# Fitting an antibody Fv to a nuclear transport factor 2 family protein

This site poses a problem of mixed chemistry. Its helices display small and aliphatic side chains among polar ones, while the neighbouring strands and loops are rich in charge. A binder has to cover the nonpolar surface and also replace the hydrogen bonds that polar groups give up when they leave water.

The target is a nuclear transport factor 2 family protein from Actinomycetota, and the binder is an antibody Fv. Every structure and every effect on binding described here comes from computation, not experiment.

Target sequence: MSEQNVQLFQKAYDAFNRRDVEANLALMDDDVEGVPRVAAIESSYHGHEGTRRWWKDLLDAFPDMTAEVGEVRELGDVTVGAVHLRGRGAGSDIPSDQRVWQVCRWRHGKCIWWGIFDAQDEALKAVGLGE

Starting binder: VH: EVQLLQSGAELVRPGALVKLSCKASGFNISTDPIHWVKQRPEQGLEWFGWINARVEFTIYDPKFQGKASITADTSSNTAYLQLSSLTSEDTAVYYCAGWTYKIHALDYWGQGTSVTVSS VL: DVLMTQTPLSLPVSLGDQASISCRSSQSLLHSNGNNYLEWYLQKPGQSPKLLIYKASNRASGVPDRFSGSGSGTDFTLKISRVEAEDLGVYYCFQSHSYPDTFGGGTKLEIK

Modelled complex:
């Protein structure tokens, strides 16, 4: 069982916490698709341009957001990681404290798809590991 | 135009250490990884591993972990392969190759560096 | 490790012949994204390897259309419709599906 994608998952969030978008893009495929709220199916972000736009949208809403990576499971080319998001709403100054599960599908050192889920069982079901 | 220019031939003693370089132009090692490939005389190709220089992340074939060290210097756009505890089994040509995520393959290759380990 | 077995090891041809090279992997190279991560490289005498085919069937830039790749899963084929002198050398299949990445043993295409 390889741990390489677990390390890449952590490095992606380390880059986010440093606001180093270029380091994060070095882990994103040119054609990556990202879905920040899979259950809502509200928006998706494509490629490096889409990734930059996602960071802008997120940090415009929560300028001080930080992410703490918990357990990350690697199952083949997929990682499912627990992530604790903390920040304050830009206009409201109201604290936000959320636990989410991010699924990342990896291909030879870069993420080709990611989705964020509000519950672990939803994340696991989405990659065929339900129950 | 992409070029991967490798350092010159090495003639070294058993047990020595050698560091080979691969300077890229037209290929940005901060966005796409450099791979290393070994070819013993009149034999096939053998993959060693790669480096993502931007995040300082390397993958090795387990058979070469400890023998090989892959590093990079983003400011000079140069990747390195260091080989330690050299034996006659390390006599080979060593290629660097540029992996592009546009096609997910080893798109560009250096000219190779010959290393000869002589007693 | 994924074992890559090429046949034949040596393929003597006359110029203008069709040539066919087989590569079989010990594990499926079909990724969950639908792509087969199998590549073909040509190493001409005295030169570095050169990419011919990626994702099993896509020709790399500048590769003549007489080269074609096919196959899926564990069985892959490279075909050359009309062999030219510049096609002589050793052909390697390569998988980048599972670490460590591995090459096949090579097929030497040479003149009878």
């Amino acid at each position: 069982m390889s741990e390489q994608n677990v390390q890449l998952f952590q490095k992606a969030y380390d880059a986010f916490n440093r606001r180093d978008v270029e380091a994060n893009l070095a882990l994103m495929d040119d054609d990556v698709e990202g879905v920040p709220r899979v259950a809502a199916i509200e928006s998706s972000y494509h490629g490096h341009e889409g990734t930059r736009r996602w960071w802008k949208d997120l940090l415009d809403a929560f300028p001080d957001m930080t992410a703490e990576v918990g357990e990350v499971r690697e199952l083949g080319d997929v990682t499912v990681g627990a992530v604790h998001l903390r920040g304050r709403g830009a206009g409201s100054d109201i604290p936000s404290d959320q636990r989410v599960w991010q699924v990342c599908r990896w291909r030879h050192g870069k993420c080709i798809w990611w989705g964020i889920f509000d519950a672990q069982d939803e994340a696991l079901k989405a990659v065929g590991l339900g129950e | 135009e992409v070029q991967l220019l490798q350092s010159g031939a090495e003639l070294v003693r058993p047990g020595a250490l050698v560091k080979l370089s691969c300077k890229a132009s037209g290929f940005n090692i901060s966005t796409d990884p450099i791979h290393w490939v070994k070819q013993r005389p009149e034999q096939g190709l053998e993959w060693f591993g790669w480096i993502n220089a931007r995040v300082e992340f390397t993958i090795y074939d387990p058979k070469f972990q400890g023998k090989a060290s892959i590093t990079a210097d983003t400011s000079s756009n140069t990747a390195y392969l260091q080989l330690s505890s050299l034996t006659s089994e390390d006599t080979a040509v060593y290629y660097c190759a540029g992996w592009t995520y546009k096609i997910h393959a080893l798109d560009y290759w250096g000219q190779g560096t010959s290393v000869t380990v002589s007693s | 490790d994924v074992l890559m077995t090429q046949t034949p090891l040596s393929l003597p041809v006359s110029l203008g012949d069709q040539a066919s090279i087989s590569c079989r992997s010990s594990q499926s190279l079909l990724h969950s994204n639908g792509n087969n991560y199998l590549e073909w490289y040509l190493q001409k005498p005295g030169q570095s390897p050169k990419l011919l085919i990626y994702k099993a069937s896509n020709r790399a830039s500048g590769v003549p259309d007489r080269f074609s790749g096919s196959g899926s899963g564990t069985d892959f084929t490279l075909k050359i419709s009309r062999v030219e002198a510049e096609d002589l050398g050793v052909y390697y299949c390569f998988q980048s599906h599972s670490y460590p990445d591995t090459f096949g043993g090579g097929t030497k295409l040479e003149i009878k």

Binder residues are marked heavy or light, and all others belong to the target. Numbering runs sequentially along each chain and follows no antibody scheme. Each mutant is built on, and compared with, the best design so far, called the incumbent.

## 1. Heavy p.Thr31Leu + light p.His97Asn

Carrying heavy p.Thr31Leu + light p.His97Asn, the binder is predicted to bind better than the starting design, and it becomes the incumbent. In CDR-H1, heavy Leu31 keeps the backbone hydrogen bond to Lys110. In CDR-L3, light Asn97 only grazes Arg107, as histidine did. Elsewhere, heavy Trp99 and light His31 gain contact with Arg107. That closer fit may help, but the edited residues' own contacts do not explain the gain.

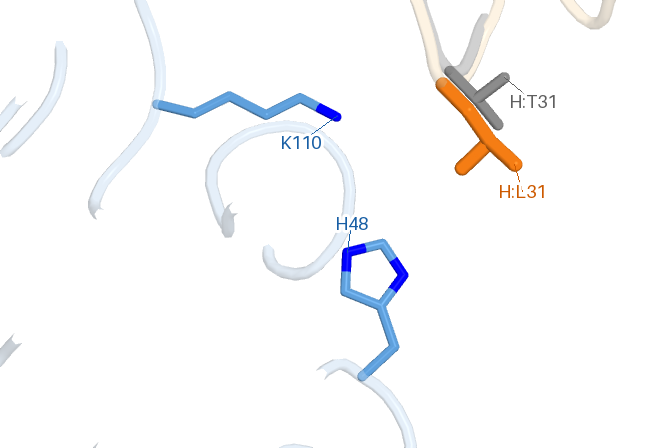
Heavy p.Thr31Leu is shown with the old side chain gray, the new one orange, and target His48 and Lys110 blue. Throughout, dashed lines are the polar contacts of just the one model drawn; the text goes by what most predictions agree on, which may be fewer bonds.

## 2. Heavy p.Asn52Phe + heavy p.Phe57Tyr

Modelled binding by the heavy p.Asn52Phe + heavy p.Phe57Tyr mutant falls far behind that of the incumbent. In the incumbent's CDR-H2, heavy Asn52 hydrogen-bonds to the Ala26 backbone, and heavy Phe57 lies against Gln4, Gln7, Leu8 and Lys11. The mutant cannot be placed reliably, so its contacts are unknown. A ring replacing the compact asparagine may crowd the helix. Neither edit is kept.

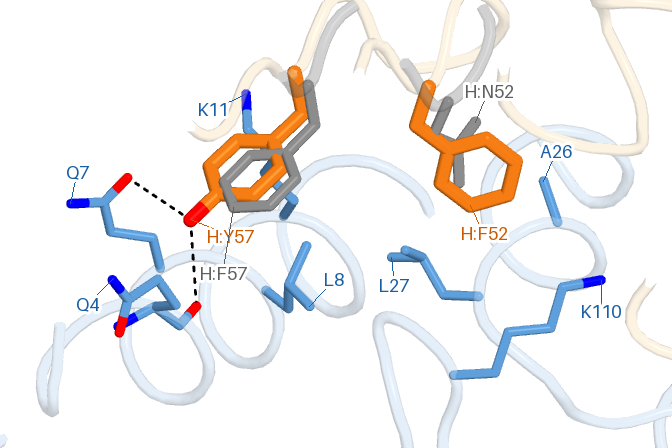
Heavy p.Asn52Phe + heavy p.Phe57Tyr appear with target Gln4, Leu8, Lys11 and Ala26.

## 3. Heavy p.Tyr101Gln + light p.Asp101Tyr

Owing to heavy p.Tyr101Gln + light p.Asp101Tyr, the complex is predicted to weaken greatly, and the incumbent stays. Heavy Tyr101 in CDR-H3 touches His108 and Lys110 and bonds to the His108 backbone, while light Asp101 in CDR-L3 bonds to that histidine's side chain. No dependable pose emerges for the mutant. Removing one ring and inserting another plausibly disrupts the fit around His108.

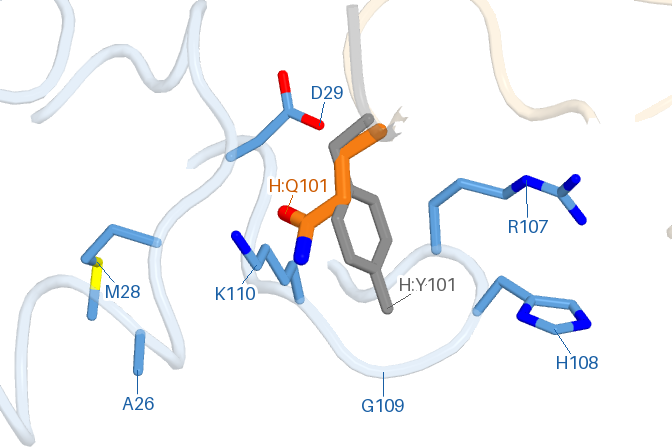
Heavy p.Tyr101Gln is overlaid on the earlier pose near target Asp29, His108 and Lys110.

## 4. Heavy p.Asn52Thr + heavy p.Val55Glu

Carrying heavy p.Asn52Thr + heavy p.Val55Glu, the binder is expected to bind far worse than the incumbent, and both edits are dropped. Heavy Val55 in CDR-H2 rests against Lys11, Ala23 and Leu27, with its backbone bonded to Lys11. The mutant's placement is uncertain. Glutamate may bring charge into a largely nonpolar patch, and threonine may not reproduce asparagine's bond to Ala26.

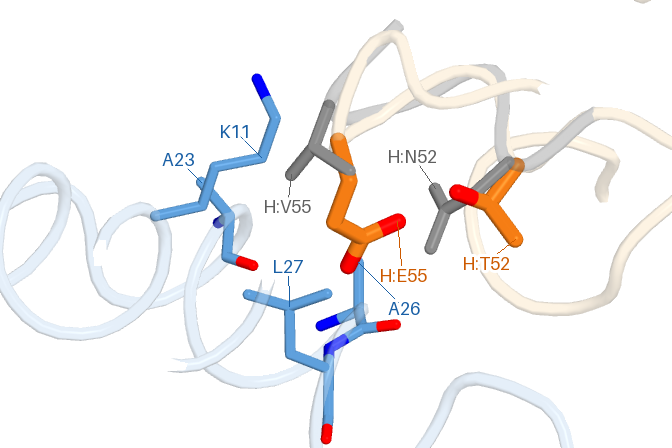
Heavy p.Asn52Thr + heavy p.Val55Glu are overlaid on the earlier pose beside target Lys11, Ala23, Ala26 and Leu27.

## 5. Heavy p.Arg54Asn + light p.His31Arg

Computed binding by the heavy p.Arg54Asn + light p.His31Arg mutant trails far behind that of the incumbent, which stands. Heavy Arg54 in CDR-H2 forms a salt bridge with Asp20 and lies along Glu22, Ala23 and Ala26. Light His31 in CDR-L1 bonds to Asp77 and the Trp106 backbone and touches Arg107. The new contacts are unresolved, but asparagine cannot form a salt bridge, and an added arginine might repel Arg107.

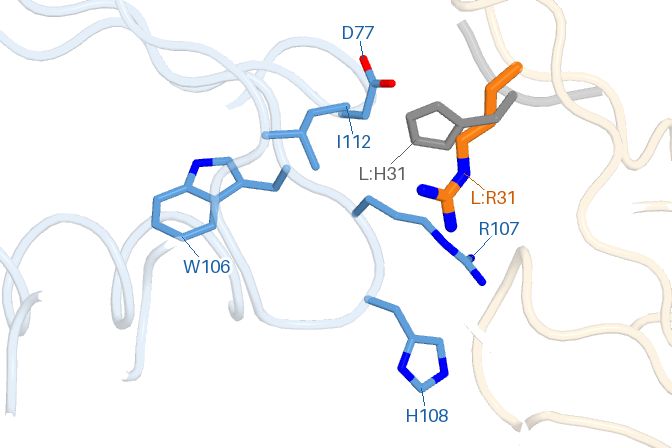
Light p.His31Arg is overlaid on the earlier pose near target Asp77, Trp106 and Arg107.

## 6. Heavy p.Arg54Lys + heavy p.Trp99Leu + light p.Tyr99Ser

With heavy p.Arg54Lys + heavy p.Trp99Leu + light p.Tyr99Ser, the modelled complex weakens sharply, so none is retained. In the incumbent, heavy Trp99 in CDR-H3 covers Arg107 and His108, and light Tyr99 in CDR-L3 touches and hydrogen-bonds to His108. The mutant has no trustworthy pose. Lysine preserves the charge facing Asp20, though not arginine's shape, and losing both aromatics may leave His108 poorly enclosed.

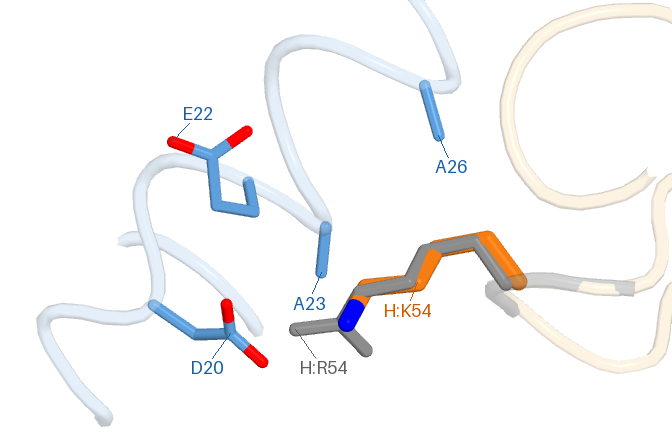
Heavy p.Arg54Lys appears with target Asp20, Glu22, Ala23 and Ala26.

## 7. Heavy p.Asp32Gly + heavy p.Arg54Ser

Carrying heavy p.Asp32Gly + heavy p.Arg54Ser, the binder is predicted to bind worse than the incumbent and is set aside. Heavy Ser54 loses the Asp20 salt bridge and only brushes Ala23 and Ala26. Heavy Gly32 in CDR-H1 gives up aspartate's faint contact with Lys110. Heavy Leu31 also loses its bond to Lys110, and heavy Trp99 leaves Arg107. The missing salt bridge is a likely cost, although glycine may also loosen its loop.

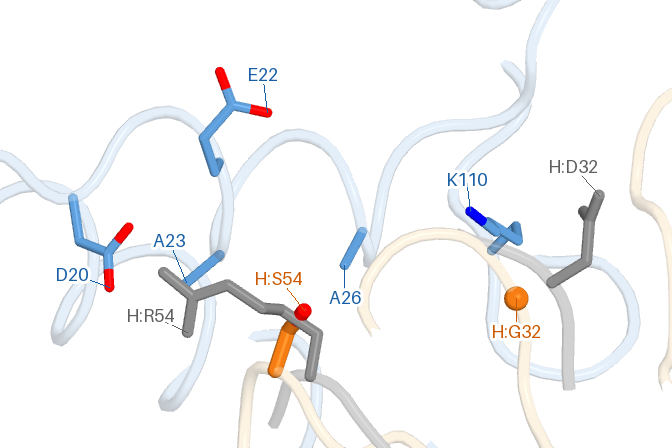
Heavy p.Asp32Gly + heavy p.Arg54Ser appear with target Asp20, Ala23, Ala26 and Lys110.

## 8. Heavy p.Trp50Thr + heavy p.Lys102Arg + light p.His31Glu

Predicted binding by the heavy p.Trp50Thr + heavy p.Lys102Arg + light p.His31Glu mutant falls far short of the incumbent's, and the edits are discarded. Heavy Trp50 in CDR-H2 lies against His108 and Gly109, whereas heavy Lys102 in CDR-H3 hardly reaches Asp30. Without a reliable new pose, the causes are inferred: threonine offers far less surface than tryptophan, and light Glu31 may repel Asp77.

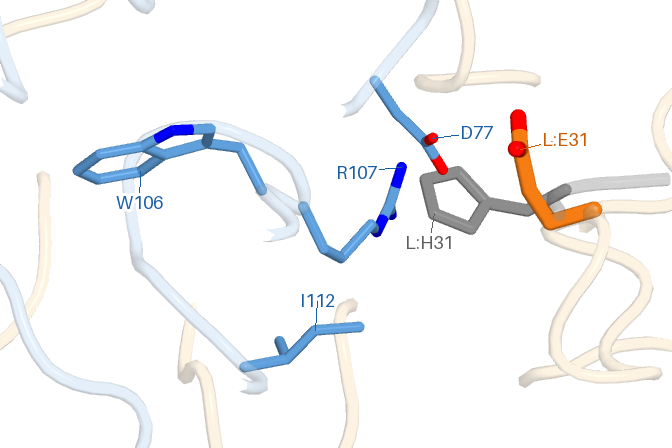
Light p.His31Glu is overlaid on the earlier pose near target Asp77, Trp106, Arg107 and Ile112.

## 9. Heavy p.Phe57His + light p.Ser96Arg + light p.Pro100Phe

Owing to heavy p.Phe57His + light p.Ser96Arg + light p.Pro100Phe, the complex is expected to weaken greatly, leaving the incumbent in place. In CDR-L3, light Ser96 bonds to Arg107 through both backbone and side chain, and light Pro100 has no lasting target contact. How the mutant sits is unclear. Light Arg96 could crowd and repel Arg107, replacing proline could reshape the loop, and heavy His57 would offer Leu8 a more polar ring.

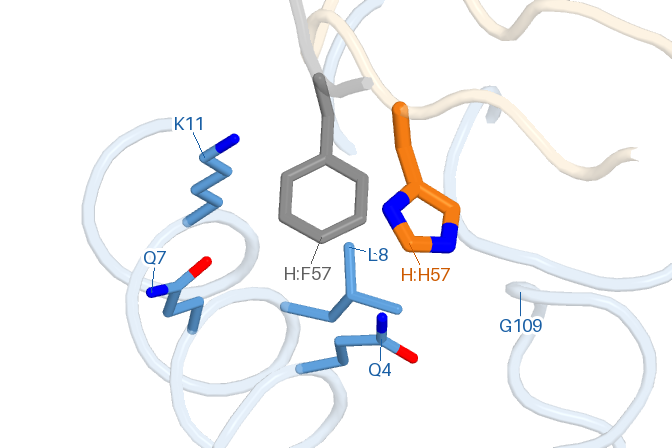
Heavy p.Phe57His appears with target Gln4, Gln7, Leu8 and Lys11.

## 10. Heavy p.Pro33Gln + heavy p.Trp99Asp

Modelled binding by the heavy p.Pro33Gln + heavy p.Trp99Asp mutant surpasses that of the incumbent, and both edits carry forward. Heavy Gln33 in CDR-H1 hydrogen-bonds to the His108 backbone, where proline made no stable contact. Heavy Asp99 gives up tryptophan's contacts with Arg107 and His108. Heavy Lys102 settles against Asp30, while heavy Tyr101 leaves Lys110 and heavy His104 leaves Arg107. Removing the large ring may make room for glutamine, but the edits' contributions cannot be separated.

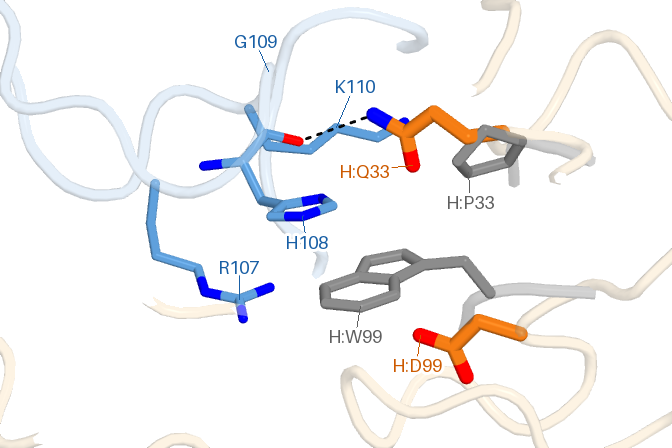
Heavy p.Pro33Gln + heavy p.Trp99Asp appear with target Arg107, His108, Gly109 and Lys110.

## 11. Heavy p.Asn52Leu + heavy p.Phe57Tyr + light p.Ser96Thr

Carrying heavy p.Asn52Leu + heavy p.Phe57Tyr + light p.Ser96Thr, the binder is predicted to bind better than the incumbent and replaces it. Heavy Leu52 trades a hydrogen bond for nonpolar contact with Ala26. Light Thr96 keeps the bonds to Arg107 and also touches His108, while heavy Tyr57 retains Gln4, Gln7 and Leu8 but loses Lys11. Nearby, heavy Leu31 exchanges its Lys110 bond for contact with Glu22, heavy Tyr101 reaches His48, and heavy Arg54 leaves Glu22 and Ala26.

Leucine and threonine may fill space without crowding. Since mutant 2 shares this tyrosine, heavy Phe52 looks the likelier liability there, although the backgrounds differ.

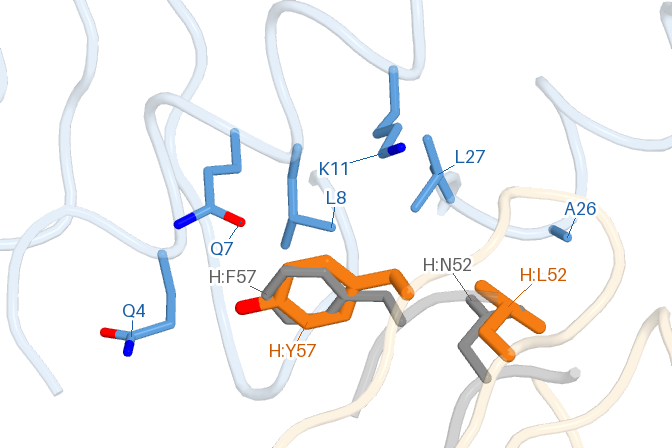
Heavy p.Asn52Leu + heavy p.Phe57Tyr appear with target Gln4, Leu8, Lys11, Ala26 and Leu27.

## 12. Heavy p.Leu52Trp + light p.Asn97Tyr

Owing to heavy p.Leu52Trp + light p.Asn97Tyr, the computed complex weakens sharply, and neither edit survives. Heavy Leu52 sits against Ala26, while light Asn97 only skims Arg107. The mutant yields no credible placement. Together with mutant 2, this suggests that aromatic rings are too bulky at heavy position 52, though light Tyr97 may contribute.

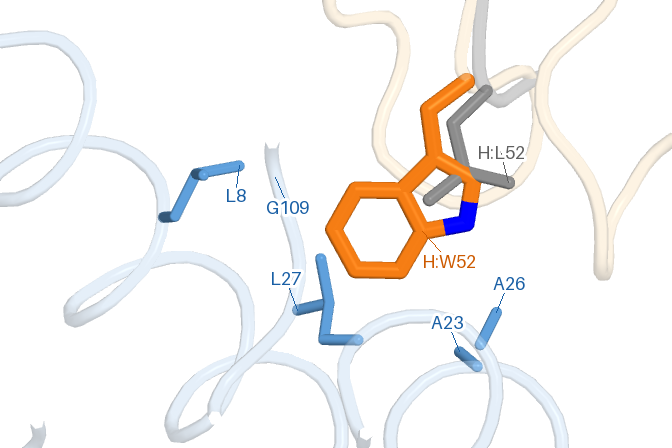
Heavy p.Leu52Trp is overlaid on the earlier pose among target Leu8, Ala23, Ala26 and Leu27.

## 13. Heavy p.Tyr101His + light p.Asp101Ser

Carrying heavy p.Tyr101His + light p.Asp101Ser, the binder is expected to bind far worse than the incumbent, which remains. Heavy His101 loses tyrosine's contacts with Asp30 and His48. Light Ser101 still hydrogen-bonds to His108 but no longer nestles against it, and a neutral hydroxyl may be a poorer partner than a carboxylate. Bonds gained from heavy Tyr57 to Gln7, and from light His31 and light Ser32 to Asp77, evidently do not compensate.

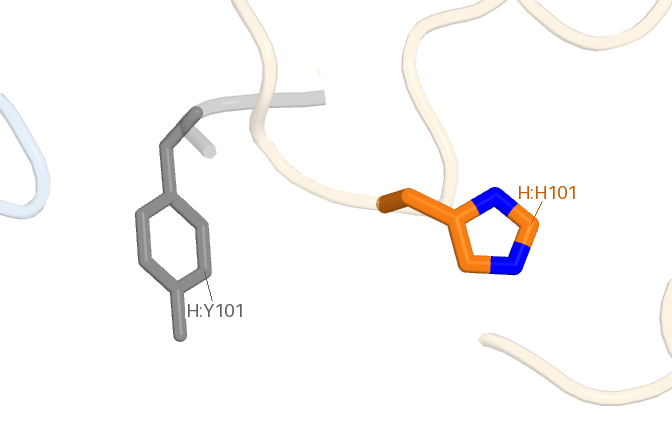
Heavy p.Tyr101His is shown with the old binder overlaid on the new pose and no target residue near enough to draw.

## 14. Heavy p.Tyr57Phe + heavy p.His104Asn

Predicted binding by the heavy p.Tyr57Phe + heavy p.His104Asn mutant exceeds that of the incumbent, and both edits are kept. Restored heavy Phe57 regains Lys11, which also bonds to the backbone of heavy Glu56. In CDR-H3, heavy Asn104 preserves the hydrogen bond to Asp29 without histidine's broader contact with Asp29 and Lys110. Light Thr96 loses touch with His108. A better grip on Lys11 may explain the gain, in which case tyrosine was merely tolerated in mutant 11.

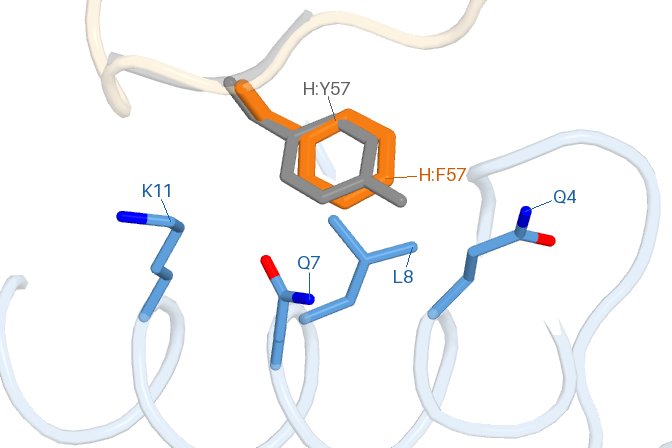
Heavy p.Tyr57Phe appears with target Gln4, Gln7, Leu8 and Lys11.

## The resulting design and what the target wants

Mutant 14 is the overall best, with a confidently modelled interface and far better predicted binding than the start.

Final binder: VH: EVQLLQSGAELVRPGALVKLSCKASGFNISLDQIHWVKQRPEQGLEWFGWILARVEFTIYDPKFQGKASITADTSSNTAYLQLSSLTSEDTAVYYCAGDTYKINALDYWGQGTSVTVSS VL: DVLMTQTPLSLPVSLGDQASISCRSSQSLLHSNGNNYLEWYLQKPGQSPKLLIYKASNRASGVPDRFSGSGSGTDFTLKISRVEAEDLGVYYCFQTNSYPDTFGGGTKLEIK

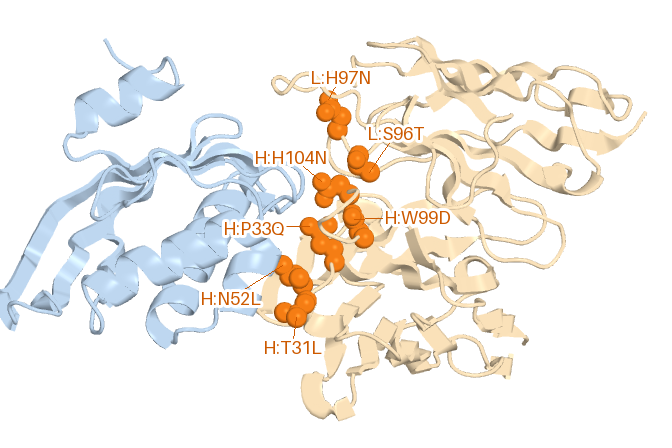
The whole final complex shows the target in pale blue and the binder in pale orange, with side chains that differ from the start as orange spheres.

Because every mutant combines edits, preferences at single positions remain inferences. Against the helices, the predictions favor a nonpolar CDR-H2 face with a charged edge: heavy Leu52 and heavy Val55 over Ala23, Ala26 and Leu27, heavy Phe57 against Leu8 and Lys11, and heavy Arg54 paired with Asp20.

Around His108, they favor aromatic walls from heavy Trp50 and light Tyr99, with hydrogen bonds from heavy Gln33 and light Asp101. Arg107 suits a small hydroxyl residue such as light Thr96, flanked by the rings of light His31 and light Tyr37. Heavy Tyr101 extends aromatic contact to Asp30 and His48, and heavy Asn104 gives Asp29 a compact donor.

The predictions disfavor designs with aromatic bulk at heavy 52, charged replacements at heavy 55, light 31 or light 96, or the loss of heavy Arg54. They also disfavor stripping side chains from around His108, except where heavy Trp99 departs and a new hydrogen-bond partner arrives.